# A nanobody on the sheet of ribosomal protein bS6

The surface we are looking at is a face of beta strands, with an adjoining loop, on bS6, a protein of the bacterial small ribosomal subunit. A nanobody was modelled over it, covering a mix of hydrophobic and charged side chains.

The target sequence: MRRYETIYIANPNLDDEALKEVVAKFSDLIKKQKGSIIKIDEWGKRKMAYEVKRFDKGHYVLLDFCGLPEMVTELERNLKLDDRILKYSTVKIDEDVDPAELIVEEEKTEDSKENQVEEKQIESAEEA

The starting nanobody: EVQLVESGGGLVQAGGSLRLSCVASGITSELRAMAWYRQPPGNERDWVATIILDEIDYADSVKGRFTVSRDNAKNTLYLQMNSLEPEDTATYYCWDMRRKIWGQGTLVTVSS

Every structure and outcome here was computed, and none was confirmed by experiment. Numbering runs sequentially along each chain, without an antibody scheme. Mutations were always in the binder, and were dropped unless they beat the incumbent, the best design so far.

## CDR1 and CDR2 over the strands

We began with p.Thr28Lys and p.Leu53Tyr. Thr28 grazed target Ile93, while Leu53 lay against target Ile7 and Ser89. Predicted affinity was badly compromised. Lys28 found no steady partner, Tyr53 added contacts with target Glu5 and Val91, and the binder shifted. The ring may have been too bulky, though either mutation could have been responsible.

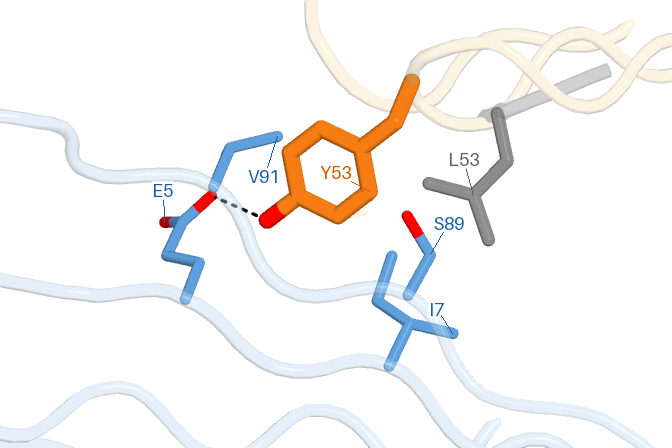
Here is p.Leu53Tyr by target Glu5, Ile7, Ser89 and Val91, with the old side chain gray, the new orange and the target blue. The close-ups each come from a single predicted structure, whose polar contacts are dashed; the text counts only contacts that most of the models share.

Next came p.Arg32Tyr with p.Ile52Phe. Arg32 formed a salt bridge with target Glu5, hydrogen-bonded to the Glu5 and Ser89 backbones and the Ser89 side chain, and rested on Ile7 and Val91. Ile52 sat against target Ile7, Trp43 and Tyr60. Against the incumbent, the pair was predicted to make a far poorer binder. No reliable placement emerged, leaving the cause unclear.

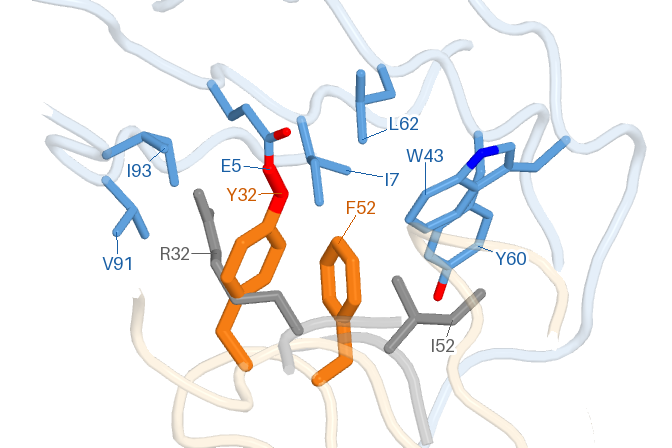
The mutations p.Arg32Tyr and p.Ile52Phe appear with target Glu5, Ile7, Trp43 and Tyr60.

Then p.Arg32Tyr was tried alone, replacing that same network. It produced much looser modelled binding. In a shifted pose, tyrosine still touched target Ile7 and Val91 and hydrogen-bonded to Glu5, but the salt bridge and backbone bonds were gone. Packing apparently could not substitute for arginine's charge and hydrogen-bond donors.

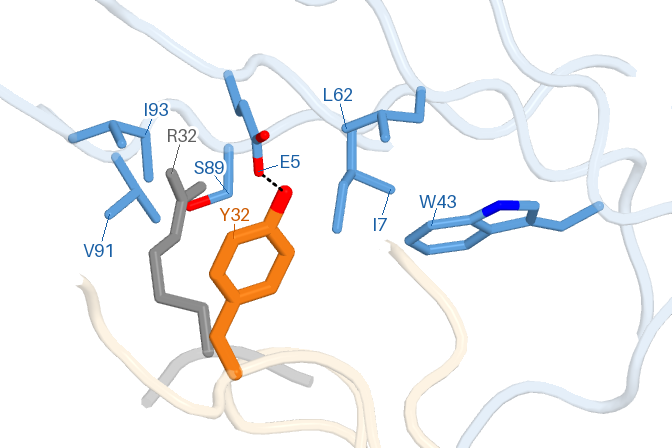
We see p.Arg32Tyr near target Glu5, Ile7, Ser89 and Val91.

## The arginines of CDR1 and CDR3

Another design combined p.Arg32Ala with p.Arg98Ser. Like Arg32, Arg98 paired with target Glu5; it also bridged to Asp64, touched Leu62 and bonded through its backbone to Lys39. With both mutations present, the predicted hold loosened drastically. The binder could not be placed with confidence, plausibly because Glu5 had lost both positive partners.

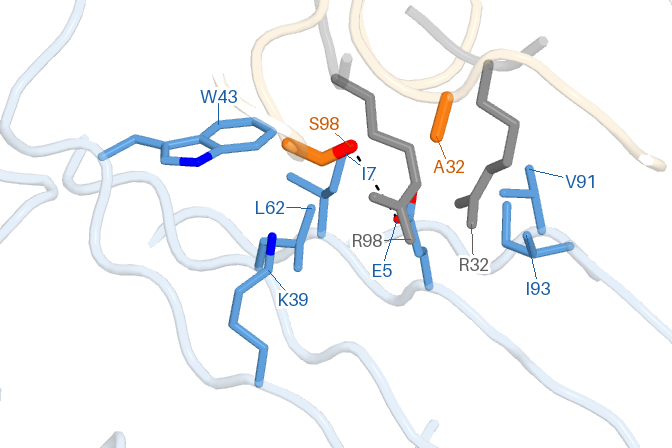
This view shows p.Arg32Ala and p.Arg98Ser with target Glu5, Ile7, Lys39 and Leu62.

## CDR2 between loop and sheet

We turned to p.Glu55Tyr and p.Ile56Asp. Glu55 bonded to the backbone of target Ala49 and paired with Lys87, while Ile56 brushed Ala49. Here predicted binding held about level. The pose shifted, and Tyr55 nestled among target Ile9, Met48, Tyr50, Val52 and Lys87, with Asp56 remaining marginal. Aromatic packing may have offset the lost polar bonds.

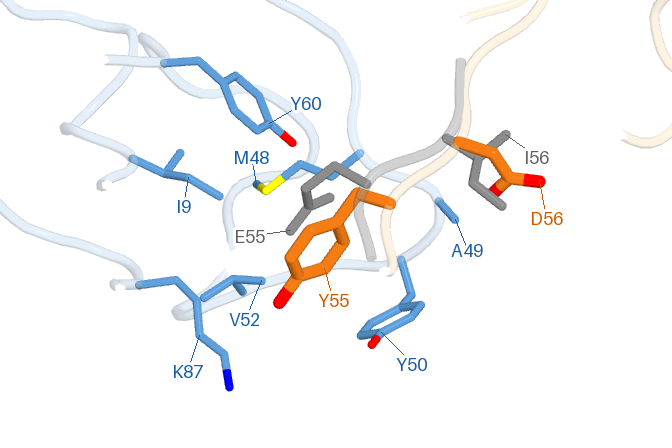
The mutations p.Glu55Tyr and p.Ile56Asp are overlaid near target Ile9, Met48, Ala49, Tyr50 and Lys87.

The mutation p.Ile52Trp enlarged the residue lying on target Ile7, Trp43 and Tyr60. The incumbent remained by far the better predicted binder. Tryptophan kept those neighbors and reached target Ile9, but the binder moved, suggesting too little room for the ring.

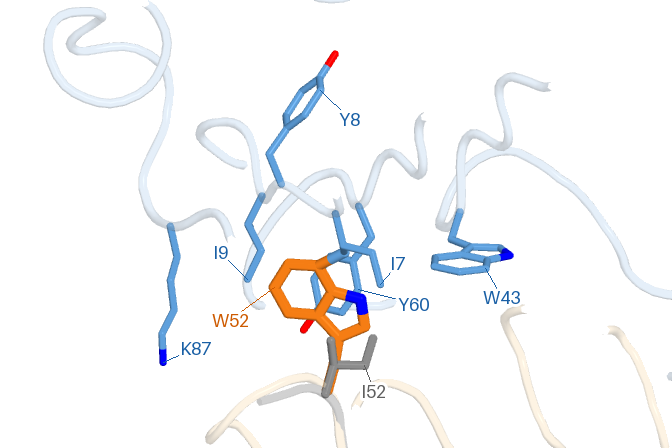
Here p.Ile52Trp sits among target Ile7, Ile9, Trp43 and Tyr60.

With p.Leu53Gln, a polar group replaced the leucine on target Ile7 and Ser89. Computed affinity fell steeply. Glutamine bonded to the backbone of target Glu5 and touched Val91, but in a different pose. Leucine's compact, nonpolar shape probably suited the original arrangement better.

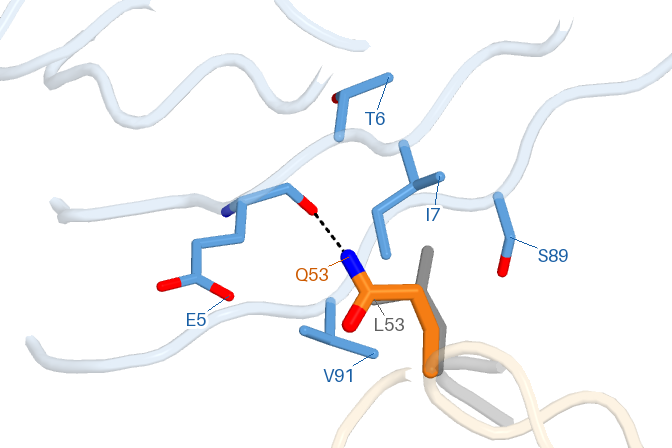
We see p.Leu53Gln beside target Glu5, Ile7, Ser89 and Val91.

## Around target Ser89 and Ile93

Next, p.Arg32Lys and p.Leu53Asp altered two residues that both touched target Ile7 and Ser89. They were predicted to leave a much poorer binder than the incumbent. In a new pose, Lys32 merely touched target Val91, Asp53 hydrogen-bonded to Ser89, and neither reached Ile7. Keeping a positive charge at 32 did not preserve the network, although the aspartate may have contributed.

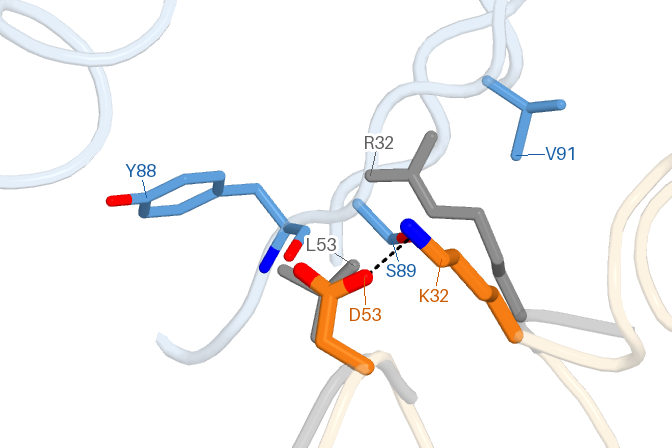
The mutations p.Arg32Lys and p.Leu53Asp appear with target Tyr88, Ser89 and Val91.

The mutation p.Thr28Val removed a hydroxyl from a residue that only skimmed target Ile93. It produced roughly equivalent predicted binding. Valine made no lasting contact, as we might expect at the rim, although binder Glu55 now touched target Tyr60.

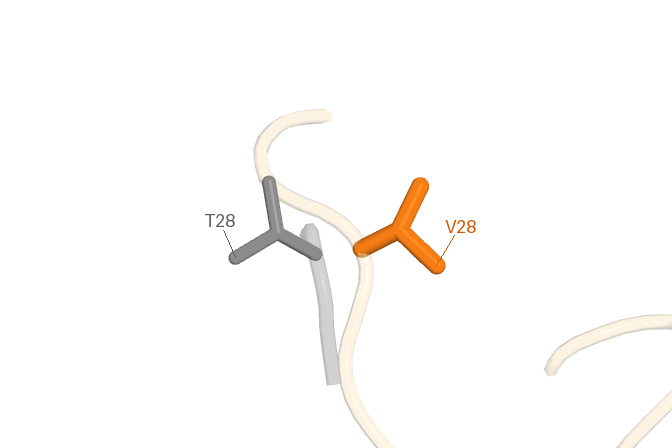
This is p.Thr28Val, with no target residue close enough to draw.

## Around target Ile7, Trp43 and Arg46

Then p.Ile52Pro replaced the isoleucine resting on target Ile7, Trp43 and Tyr60. With proline present, the modelled grip weakened severely. No dependable pose appeared; proline may have both distorted CDR2 and left the hydrophobic patch poorly covered.

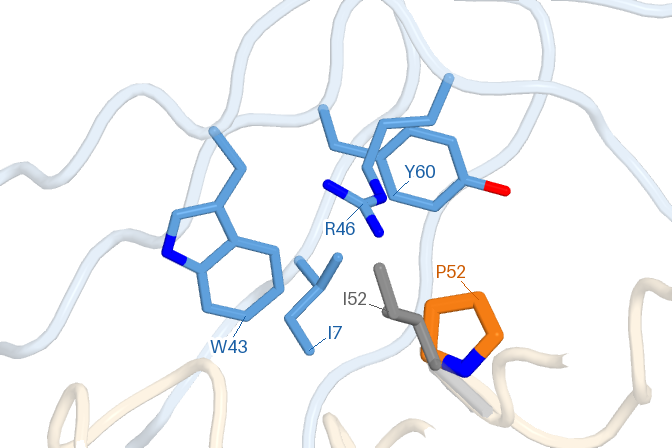
Here is p.Ile52Pro with target Ile7, Trp43, Arg46 and Tyr60.

We then had p.Arg32His, at the residue linking target Glu5 and Ser89. Predicted binding worsened greatly, and the model settled on no trustworthy arrangement. Histidine, shorter and mostly neutral, presumably could not span those partners.

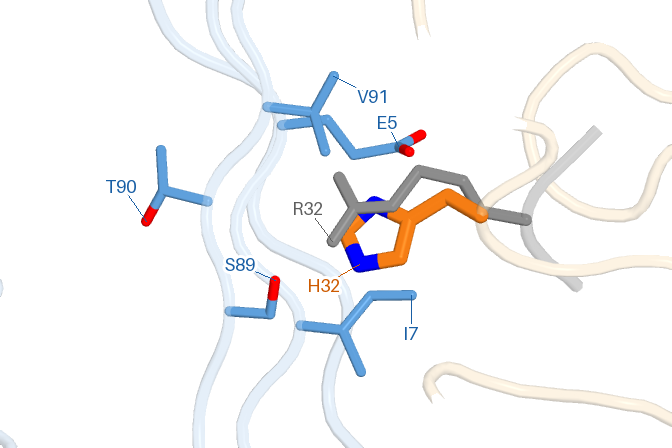
We see p.Arg32His near target Glu5, Ile7, Ser89 and Val91.

The mutation p.Thr50Arg lengthened a residue that scarcely met target Arg46. The incumbent stayed plainly the better predicted binder. The new arginine pressed against Arg46 and the pose shifted, consistent with repulsion between like charges.

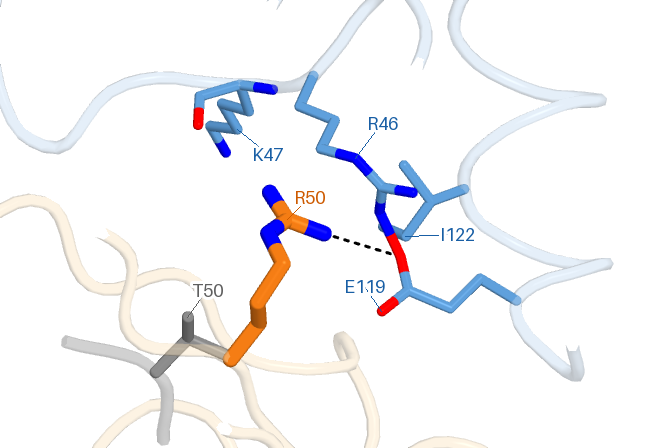
This view places p.Thr50Arg by target Arg46, Lys47, Glu119 and Ile122.

Next, p.Ala33Phe put a ring where a methyl group had met target Trp43. Expected affinity was heavily compromised. Phenylalanine reached target Ile7 as well, but the binder shifted: its Arg32 lost Ile7 and the Glu5 backbone, and its Ile52 lost Trp43. The ring seemed to wedge its neighbors away.

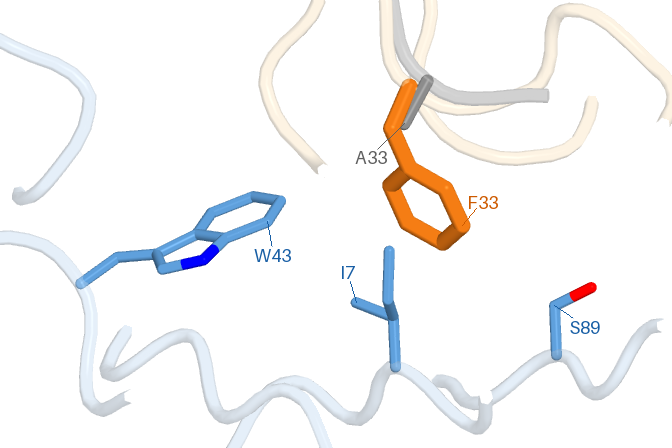
Here p.Ala33Phe appears with target Ile7, Trp43 and Ser89.

With p.Thr50Ile, we returned to the threonine at the fringe of target Arg46. The binder was predicted to be essentially unchanged. Isoleucine made equally faint contact, so an uncharged replacement appeared tolerable here.

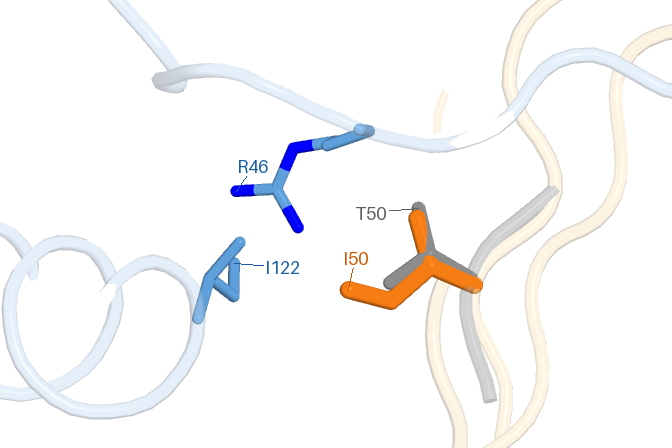
We see p.Thr50Ile near target Arg46 and Ile122.

## The rim and the target loop

The pair p.Ser29Gln and p.Ile56Asp changed a serine lying on target Ile93 and the isoleucine brushing Ala49. Together they produced plainly tighter predicted binding and became the incumbent. The pose shifted, but both positions kept their partners, so the contacts did not explain the gain. Neither mutation had been tested alone.

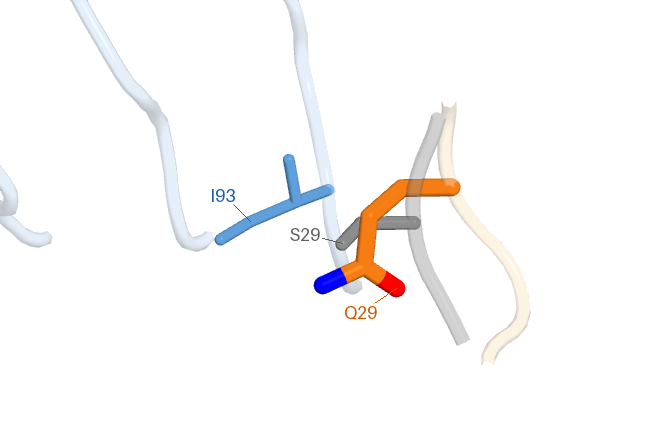
This is p.Ser29Gln beside target Ile93.

On that background, p.Glu55Asp shortened an acid that now touched target Met48 and Tyr60, besides bonding to the Ala49 backbone and Lys87. The predicted hold clearly tightened, and this design took over as incumbent. Aspartate kept those contacts and added a hydrogen bond to Tyr60 as the pose adjusted. The shorter chain probably positioned its carboxylate better.

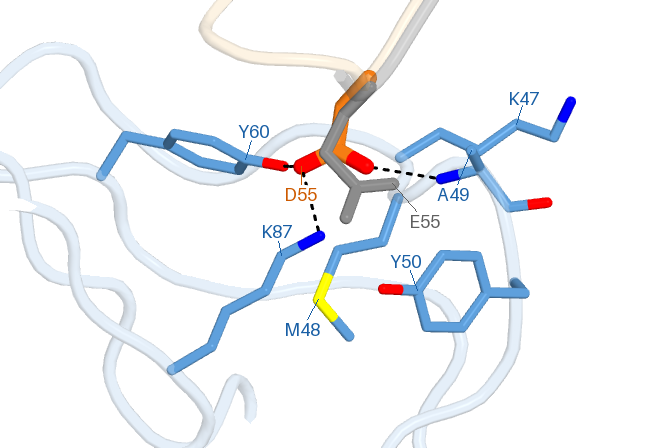
Here p.Glu55Asp lies among target Met48, Ala49, Tyr60 and Lys87.

We then took p.Asp55Leu with p.Lys100Ile. Asp55 held the bonds just described, while Lys100 in CDR3 paired with target Asp41 and touched Lys113. Modelled binding worsened sharply. In a different pose, Leu55 lay on target Lys87 and Ser89, and Ile100 on Arg46. Losing salt bridges at both sites was a likely cause, though their shares could not be separated.

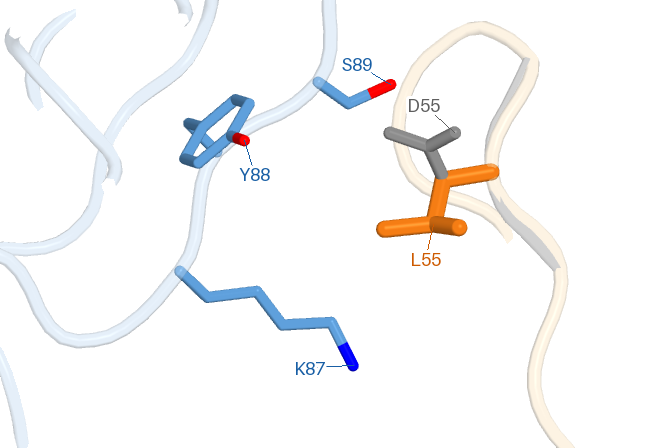
We see p.Asp55Leu near target Lys87, Tyr88 and Ser89.

## The whole interface

The best design carried p.Ser29Gln, p.Glu55Asp and p.Ile56Asp, and was predicted to bind far better than the starting nanobody. In its confidently modelled interface, Gln29 also hydrogen-bonded to the backbone of target Ile93.

Its sequence: EVQLVESGGGLVQAGGSLRLSCVASGITQELRAMAWYRQPPGNERDWVATIILDDDDYADSVKGRFTVSRDNAKNTLYLQMNSLEPEDTATYYCWDMRRKIWGQGTLVTVSS

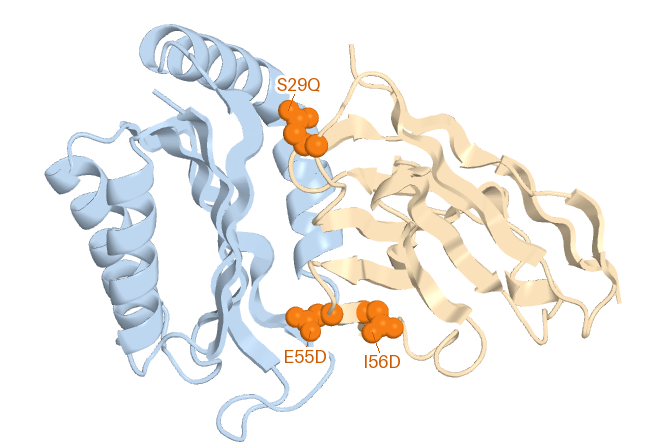
The final complex shows the target in pale blue, the binder in pale orange and the mutated side chains as orange spheres.

So what did this target want? The predictions favored arginine at binder position 32, tying target Glu5 to Ser89, with a small Ala33 and aliphatic Ile52 and Leu53 over the patch around target Ile7 and Trp43. They also supported keeping binder Arg98 and Lys100 opposite the target's acids, though each was changed only alongside another residue.

Toward the edges, they favored aspartate at 55, between target Ala49, Tyr60 and Lys87, and Gln29 together with Asp56. Tyrosine at 55, paired with Asp56, merely matched the starting design. The predictions argued against large rings at 33 or 52, proline at 52, polar replacements at 53 and a positive charge facing target Arg46. Extra contacts in the center did not pay when they came with a displaced binder.